User: Which surface of the toxin does this 64-residue minibinder cover? The target is the ribosome-associated toxin RatA, of the RatAB toxin-antitoxin module from Actinomycetes.
Target sequence: MQQVHVTHTMTSPIDEVWAAIKNITAYPAFMKNVEEVTLLDDAGPGGHRLSAWRVWLKGSILEWTEREEIDNATRTLRFEQIDGDLEIFLGYWRVEDGGDGLVRVDFRVEFEIGIPLLADMLNPVAATALRDNSTTMLREIESRVAAGGVHDLA
Starting binder sequence: MKKKSKLNFTWDEFEKLVKKVAKKHGFKLDSKDIKEIMEYIKEKADEKNPNFAQFIYNLLLELA

Folding the sequences together gives this model.
């Protein structure tokens, strides 16, 4: 079992950052490594969101379905793979007020490739790849939200 | 109707790469270990889900 935890600080408005993180079907339009996200079920109040993902990692497309729980009170999106290419993939996104006009975004995931004889050798490489993709995704979210305020950059 | 990655290797190339990477990084894998690894990967990467095998191959290439 390996873990990846990436943190990124932004100056964007917290509610806009949180809205962008929740809007998963928009990801393919601005994230270079997210090929496709399909909403399978939005089970309504108190239920879990189900989605299908196709994501590039280390030059291969990985596919999975995941269950998600959105908690707007804590700005936390929890996710867990229920069927897919990895053995274990579960974690969360969290958005918090960082003070002084800053917003802190955390992405944390636990994963397992599922090859016992190779795990010690491969898991560190997979962790690096996931960390790089996650860091890229966080910067892409920052850029996406900042583009909504384009006149602020002129 | 899922899109799938095409495998960019033969199983012989995969096995050779496992041996090469293990030797380079000091992992002692005997012939029984290699057989178990190859059987496991082939089972997980049945024709419906080849993405797993391609992902593992690419990780091995990084270590090679």

Reply: It covers two adjoining patches. One is a mostly greasy helix, with target Leu117, Leu118, Met121, Leu122 and Val125 facing the binder. The other is more mixed: strand residues Leu57 to Leu62, plus the loops around Asp85 and Ile113 to Ile115. The binder's helix 2 lies over Leu117, Ile115 and Glu87, while its helix 3 runs from Ile61 past Lys58 to Val125. Structures and binding effects alike are computed, taken from a structure prediction model's scoring of the interface, and none is measured.

User: Start in helix 3 with p.Phe55Tyr and p.Asn58Lys. Phe55 sits against target Leu57, Lys58 and Leu62; Asn58 touches target Lys58 and its side chain hydrogen-bonds to that residue's backbone. Does the pair strengthen, weaken or preserve binding?

Reply: It weakens it by a large margin, by this estimate, so the starting design remains the current lead. Tyr55 keeps its contacts and adds a backbone hydrogen bond to Ser60. The new Lys58 bonds to the backbone of Gly59 but lies against target Lys58, and two like charges so close probably hurt. The pair can't be separated here.

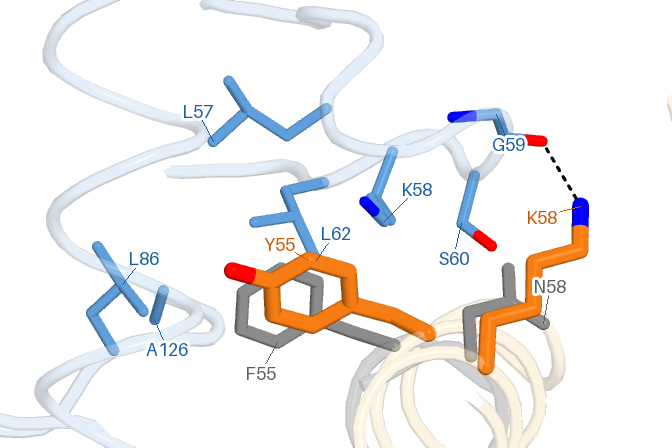
Close-up of p.Phe55Tyr and p.Asn58Lys near target Leu57, Lys58 and Ser60, with the old side chains gray, the new ones orange and the target's residues blue. Each close-up shows one of several predicted models, with close polar atoms joined by dashes; some don't hold up in repeat predictions, and the text doesn't count them.

User: Next is p.Glu62Lys, also in helix 3. Glu62 forms a salt bridge with target Lys58 and touches Val125. Where does this variant stand relative to the current lead?

Reply: Behind it, by prediction, so the lead is unchanged. Lys62 still reaches Lys58 and Val125, but an attraction has become a meeting of two positive charges. That reversal is the likely reason.

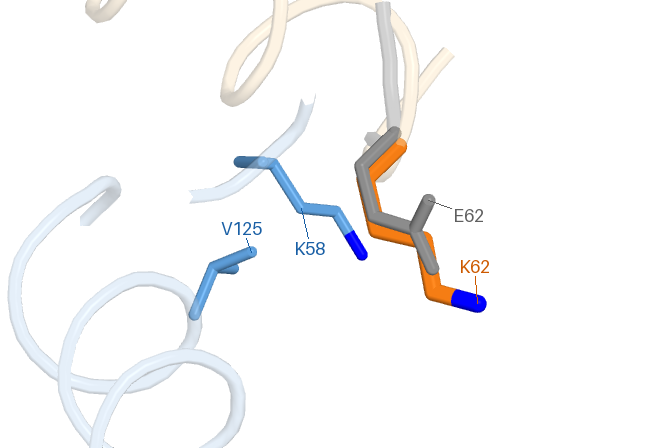
Close-up of p.Glu62Lys beside target Lys58 and Val125.

User: Now p.Phe27Ile, in a loop, with p.Leu59Asn in helix 3. Phe27 rests against Asp120 and Met121; Leu59 covers Lys58, Leu122, Val125 and Ala126. Is binding diminished?

Reply: No, it is predicted to be about the same, and the lead stays. Ile27 keeps only Met121. Asn59 keeps only Val125, though its side chain hydrogen-bonds to the backbone of Ala126. Binder His25, Leu29 and Asp33 gain contacts on the target helix, while Tyr40 loses its bond to the Gly114 backbone and Ile56 leaves Leu122. The gains may offset the losses.

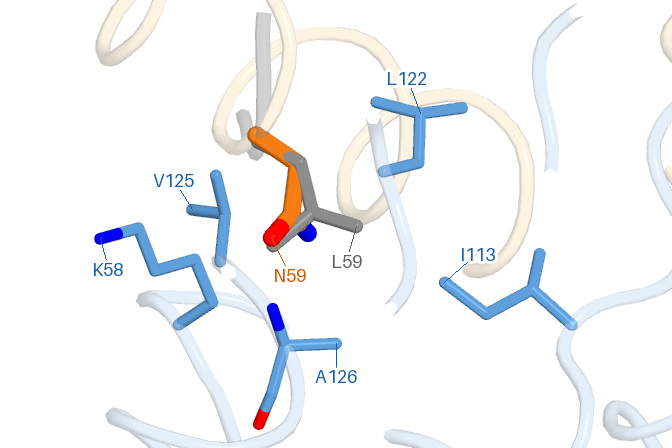
Close-up of p.Leu59Asn near target Lys58, Leu122, Val125 and Ala126.

User: True or false: p.Phe52Leu, p.Phe55Tyr and p.Leu59Lys together make a weaker binder? Phe52 touches Ile113 and Ile115; Phe55 and Leu59 hold the contacts already described.

Reply: True, and much weaker, by prediction; the lead stays. The model can't place this variant reliably on the target, so there are no new contacts to interpret and no single replacement to blame.

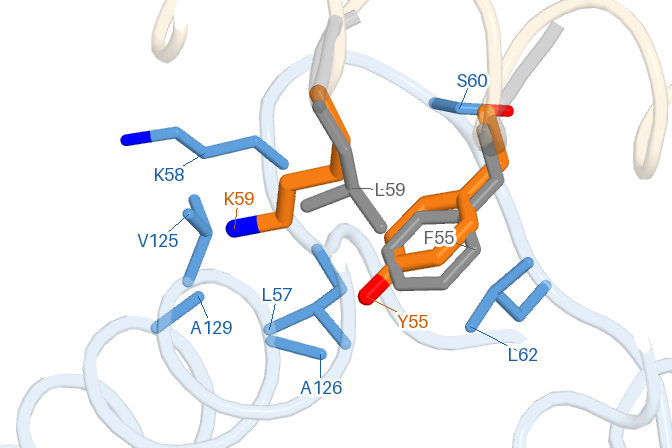
Close-up of p.Phe55Tyr and p.Leu59Lys, with the variant laid onto the earlier design's pose, near target Leu57, Lys58 and Val125.

User: What about p.Val18Tyr in helix 1, p.Phe27His and p.Leu59Tyr? Val18 only grazes Leu118, Phe27 meets Asp120 and Met121, and Leu59 covers its usual four residues. Stronger, weaker or preserved?

Reply: Much weaker, by this estimate, so the lead is kept. Again the predicted placement is too uncertain to trust, and the contacts can't say which of the three is responsible.

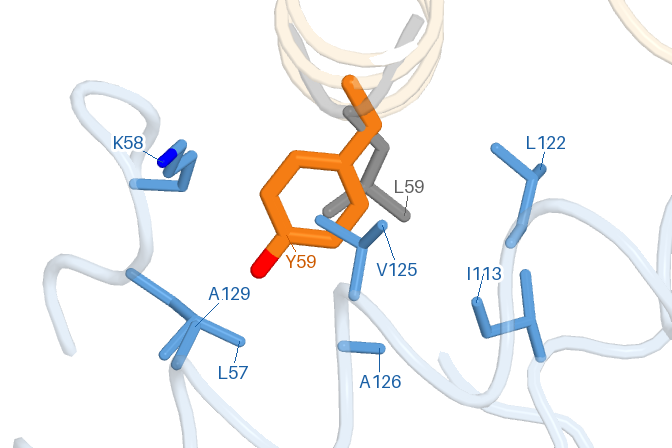
Close-up of p.Leu59Tyr near target Lys58, Leu122, Val125 and Ala129.

User: Consider p.Asn51Ala, p.Phe52Tyr and p.Leu59Tyr, all in helix 3. Asn51 touches Ile61 and its side chain bonds to that residue's backbone; Phe52 meets Ile113 and Ile115; Leu59 is as before. Where does the variant stand?

Reply: Behind the current lead, by prediction, so it isn't carried forward. Ala51 makes only faint contact and loses the hydrogen bond. Tyr52 moves to Asp85 and bonds to the Ile113 backbone, while Tyr59 trades Leu122 for Ala129. In helix 2, Tyr40 now bonds to Glu87 instead of the Gly114 backbone. Alanine's lack of a polar group probably contributes, but three changes came together.

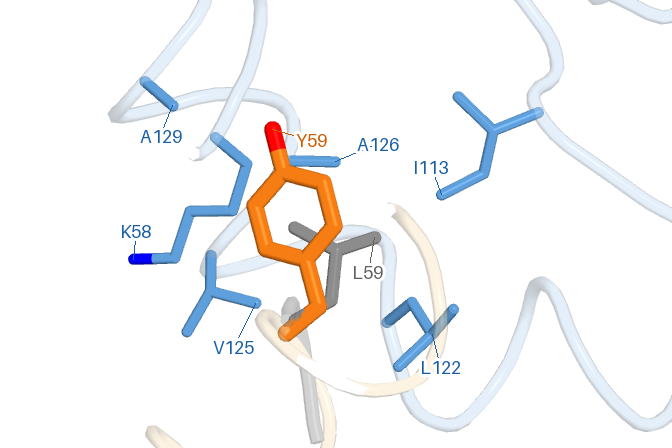
Close-up of p.Leu59Tyr near target Lys58, Leu122, Val125 and Ala129.

User: Then p.Lys2His, p.Asn51Arg and p.Glu62Asp. Lys2 has no steady contact, Asn51 holds Ile61, and Glu62 pairs with Lys58. Is binding diminished?

Reply: No, it is predicted to be essentially level, and the lead stays. His2 remains free of the target. Arg51 still touches Ile61 and forms salt bridges with Glu63 and Asp85, while Asp62 keeps the bridge to Lys58. Opposite charges plausibly make up for the lost Asn51 hydrogen bond.

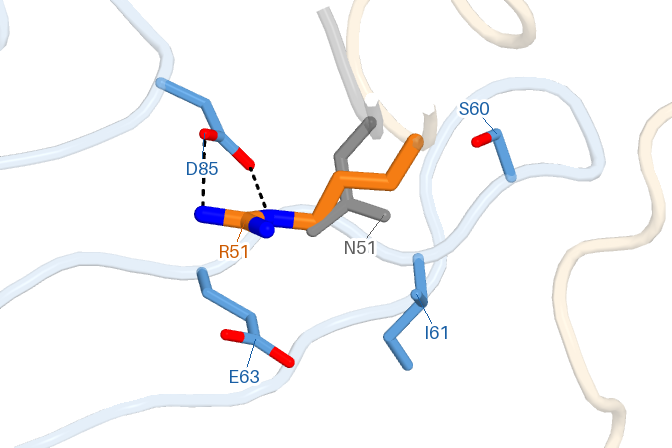
Close-up of p.Asn51Arg near target Ile61, Glu63 and Asp85.

User: True or false: p.Phe52Leu, p.Ile56Leu and p.Glu62Asp weaken the binder? Phe52 touches Ile113 and Ile115, Ile56 touches Ile115 and Leu122, and Glu62 pairs with Lys58.

Reply: False; predicted binding hardly shifts, and the lead stays. Leu52 withdraws to a faint contact with Asp85, but Leu56 and Asp62 retain their predecessors' contacts. Those preserved greasy and charged contacts may cushion the loss at 52.

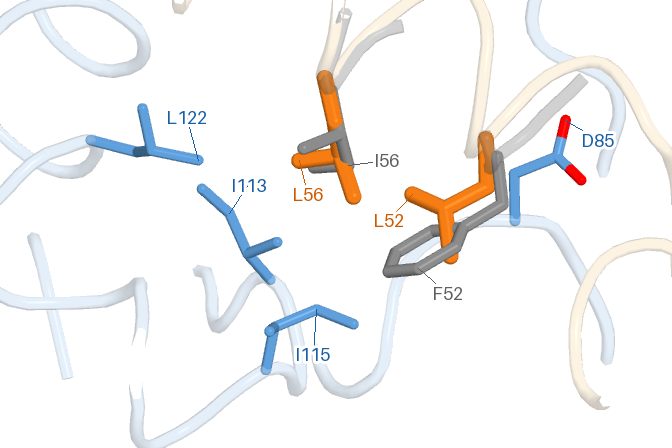
Close-up of p.Ile56Leu and p.Phe52Leu near target Asp85, Ile113, Ile115 and Leu122.

User: At the starting end of the chain, take p.Lys2Tyr, p.Lys3Asn and p.Ser5Leu. Lys2 is free, Lys3 makes a backbone hydrogen bond to Arg54, and Ser5 grazes Ile61. What is the effect?

Reply: Binding is preserved, by this estimate, and the lead stays. None of the new residues has a steady contact, and the bond to Arg54 is gone. Asp33 now touches Leu117. This edge of the interface probably contributes little.

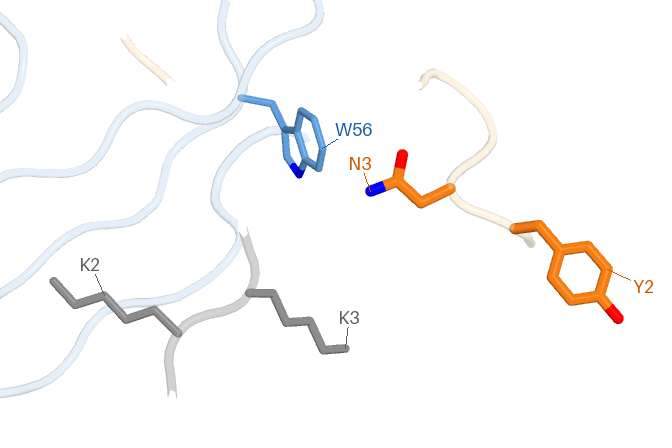
Close-up of p.Lys2Tyr and p.Lys3Asn near target Trp56, with the old binder laid onto the new pose.

User: Now p.Asn49Ser alone, in the loop before helix 3. Asn49 lies only at the fringe of Asp85. Where does the variant stand?

Reply: Ahead, by prediction, so it becomes the current lead. Ser49 is still only at the fringe of Asp85, and the one new contact is Asp33 against Leu117. The contacts don't really explain the gain.

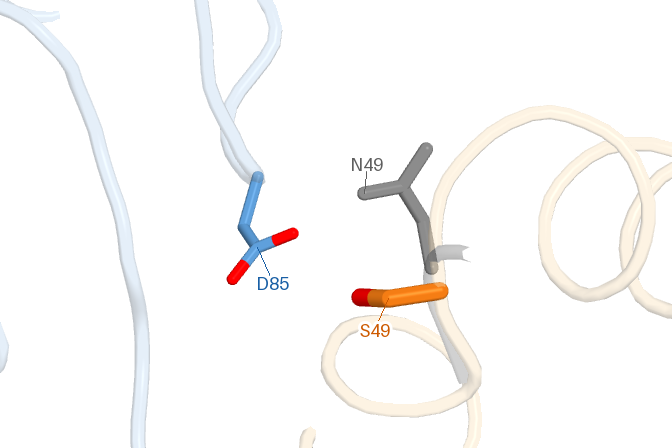
Close-up of p.Asn49Ser near target Asp85.

User: From that lead, try p.Glu36Asn in helix 2 with p.Asn58Asp and p.Leu59Val. Glu36 touches Leu117, Asn58 bonds to the Lys58 backbone, and Leu59 covers Lys58, Leu122, Val125 and Ala126. Is binding diminished?

Reply: Yes, greatly, by prediction; the Ser49 design remains the lead. Asn36 loses its contact, and Asp58 bonds to Ser60 instead. Val59 reaches only Leu122 and Val125, and its smaller side chain may leave part of the greasy patch uncovered. The three effects can't be divided.

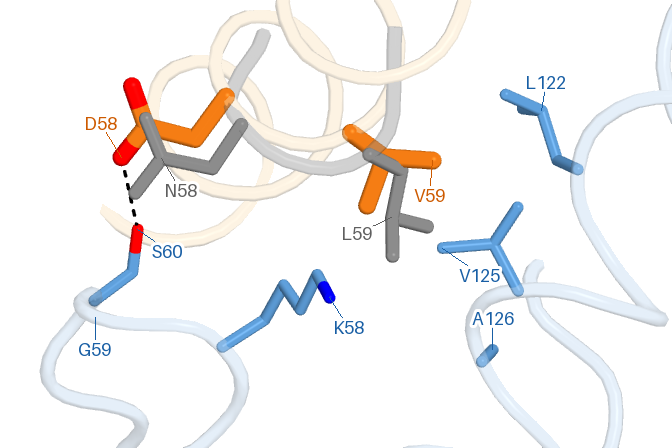
Close-up of p.Leu59Val and p.Asn58Asp near target Lys58, Ser60, Leu122 and Val125.

User: True or false: p.Met1Leu weakens the binder? Met1 has no steady contact.

Reply: False; predicted binding is about the same, and the lead stays. Leu1 doesn't reach the target either, which fits the small effect.

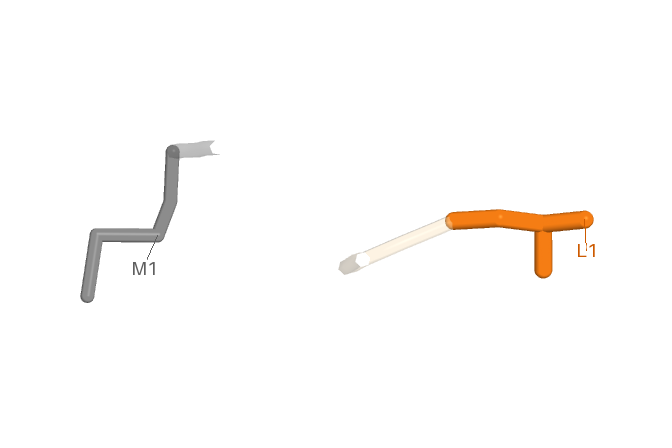
Close-up of p.Met1Leu, with the old binder laid onto the new pose and no target residue near enough to draw.

User: And p.Gln54Arg with p.Leu63Tyr, both in helix 3? Gln54 grazes Ser60; Leu63 sits against Met121 and Val125.

Reply: Weaker, by this estimate, and not carried forward. Arg54 gains a backbone hydrogen bond to Ser60, and Tyr63 keeps both of Leu63's contacts. The contacts therefore don't account for the drop.

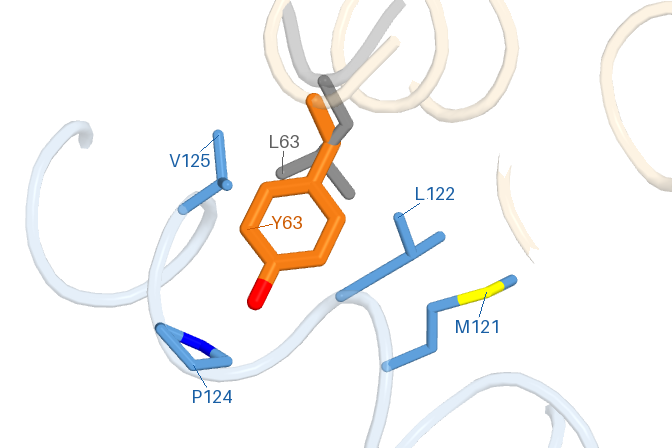
Close-up of p.Leu63Tyr near target Met121, Leu122, Pro124 and Val125.

User: In helix 2, take p.Tyr40Asp and p.Ile41Val. Tyr40 touches Gly114 and Ile115 and its side chain bonds to the Gly114 backbone; Ile41 only brushes Ile115. Where does the variant stand?

Reply: Ahead, by prediction, and it becomes the current lead. Asp40 gives up the hydrogen bond but stays against Ile115, where Val41 now sits firmly. Lys44 joins them there, and Ser49 bonds to Asp85. Fuller cover of greasy Ile115 may help, though the two replacements can't be told apart.

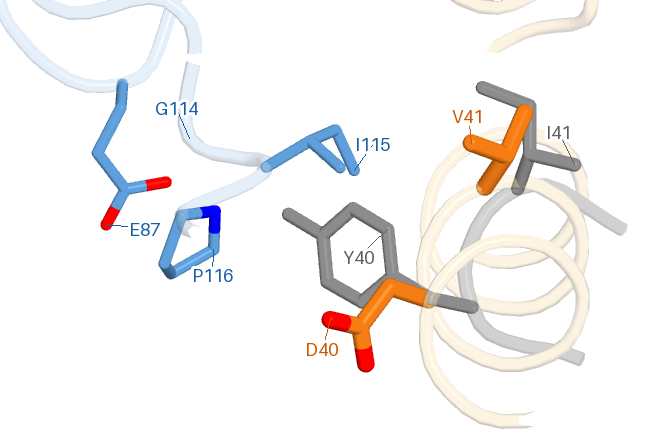
Close-up of p.Tyr40Asp and p.Ile41Val near target Glu87, Gly114, Ile115 and Pro116.

User: Next, p.Val21Pro in helix 1, p.Leu59Tyr and p.Leu63Met. Val21 touches Met121, Leu59 covers its four residues, and Leu63 meets Met121 and Val125. Is binding diminished?

Reply: Yes, by a large margin, by prediction, so the lead stays. Pro21 and Met63 keep the old contacts, and Tyr59 again exchanges Leu122 for Ala129. Gln54 loses Ser60 and Glu62 loses Val125. These modest shifts don't fully explain so large a fall.

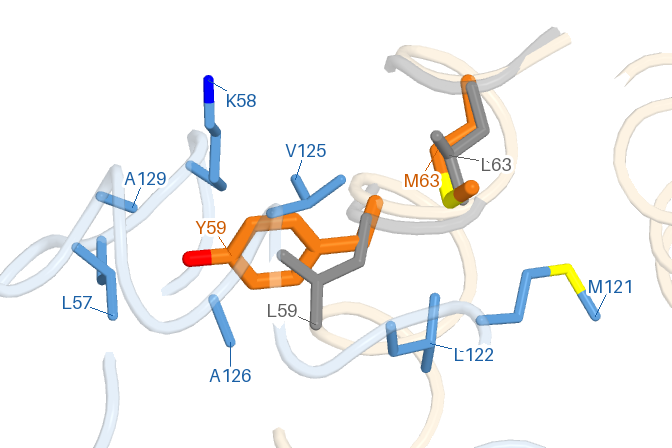
Close-up of p.Leu59Tyr and p.Leu63Met near target Lys58, Met121, Leu122 and Val125.

User: True or false: p.Lys44Arg and p.Asn58Gln make a weaker binder? Lys44 pairs with Glu87 and touches Gly114 and Ile115; Asn58 bonds to the Lys58 backbone.

Reply: True, weaker by prediction, and the lead stays. Arg44 keeps the salt bridge and adds side-chain bonds to the backbones of Asp85, Ile113 and Gly114. The longer Gln58, however, loses its hydrogen bond, and Asn51 loses its bonds to Ser60 and Ile61. Those losses may outweigh Arg44's gains.

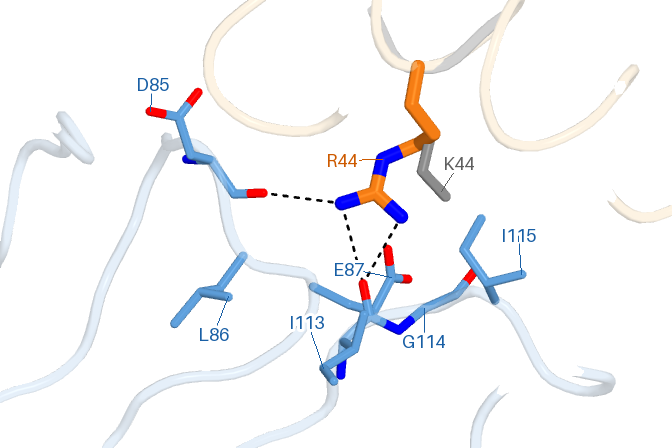
Close-up of p.Lys44Arg near target Asp85, Glu87, Ile113 and Gly114.

User: Now p.Leu29Phe in a loop, p.Asn51Gln and p.Glu62Ala. Leu29 grazes Leu117 and Met121; Asn51 touches Ile61, with a backbone bond to Ser60 and a side-chain bond to the Ile61 backbone; Glu62 pairs with Lys58 and touches Val125. What is the effect?

Reply: Binding is strengthened, by this estimate, making this the current lead. Phe29 sits firmly against Leu117 and Leu118. Gln51 keeps Ile61 and bonds to Ser60 through both backbone and side chain. Ala62 gives up the salt bridge and nearly all contact. The larger aromatic ring at 29 may help cover the greasy helix, but credit can't be assigned among the three.

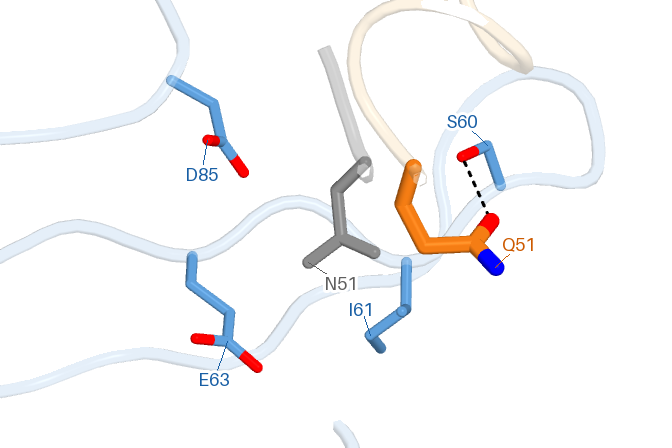
Close-up of p.Asn51Gln near target Ser60, Ile61, Glu63 and Asp85.

User: Return to p.Phe55Tyr, this time alone. Phe55 still touches Leu57, Lys58 and Leu62. Where does it stand?

Reply: Level with the current lead, by prediction, so the lead keeps Phe55. Tyr55 retains all three contacts and adds Ile113; Ile56 regains Leu122, while Phe29 loses Leu117. Both side chains are aromatic and similar in size, which likely explains the match.

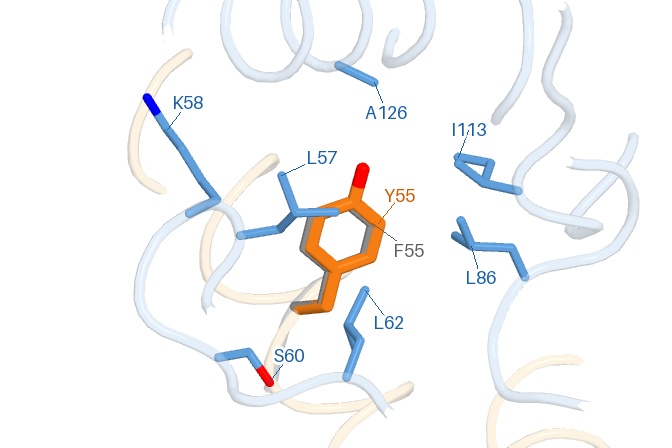
Close-up of p.Phe55Tyr near target Leu57, Lys58, Leu62 and Ile113.

User: And p.Leu60Trp, in helix 3? Leu60 sits against Leu122. Is binding diminished?

Reply: Yes, greatly, by prediction, and the lead stays. Trp60 touches Leu118, Met121 and Leu122, yet Val21 loses Met121, and Phe29 and Asp33 both lose Leu117. The side chain is probably too bulky here and costs its neighbors their contacts.

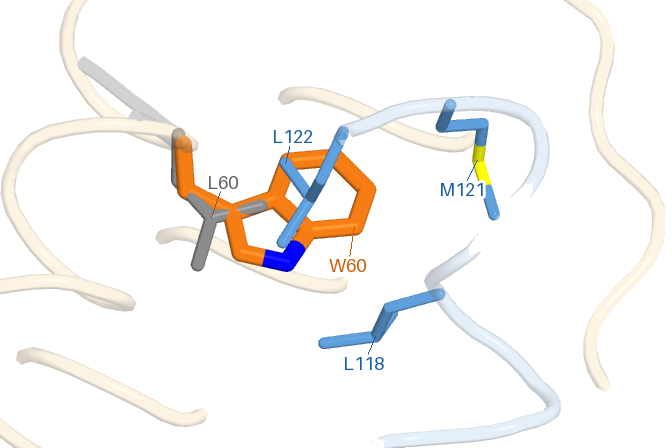
Close-up of p.Leu60Trp near target Leu118, Met121 and Leu122.

User: Which design is the overall best, then?

Reply: The one carrying Phe29, Asp40, Val41, Ser49, Gln51 and Ala62, predicted to bind far better than the starting design.
Final binder sequence: MKKKSKLNFTWDEFEKLVKKVAKKHGFKFDSKDIKEIMEDVKEKADEKSPQFAQFIYNLLLALA

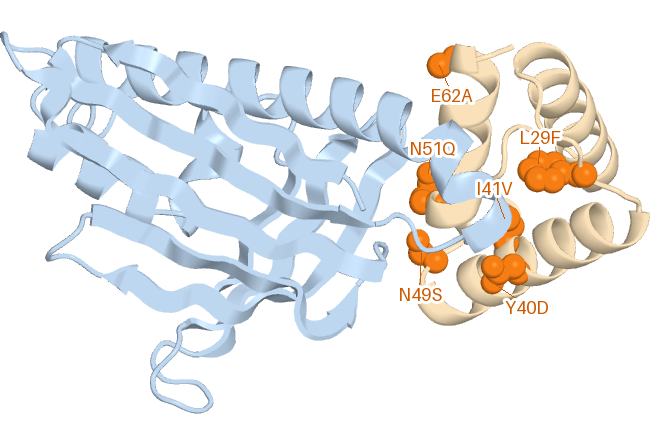
The whole final complex, with the target pale blue, the binder pale orange and the side chains that differ from the start shown as orange spheres.

User: What does this target want from a binder?

Reply: The predictions favor greasy side chains of fitted size over the target helix: Phe29 and Ile37 at Leu117 and Leu118, and Leu59, Leu60 and Leu63 around Met121, Leu122 and Val125. Tryptophan at 60 is clearly disfavored, having been tried alone. At 59, valine, tyrosine and lysine appear only in losing variants, always with other changes, whereas asparagine is tolerated in one pairing.

Near Lys58, an aromatic at 55 suits, whether phenylalanine or tyrosine. Avoid lysine at 62; aspartate is tolerated there, and alanine came with a gain. Asn58 looks worth keeping, since lysine, aspartate and glutamine all arrive in weaker variants, though never alone.

At 51, a polar side chain that reaches Ser60 or Ile61 seems useful. Lys44 pairs with Glu87, and Asp40 with Val41 suits Ile115. Ser49 is favored for reasons the contacts don't show, and the first few residues seem to matter little. Whether any of these designs really binds is unknown.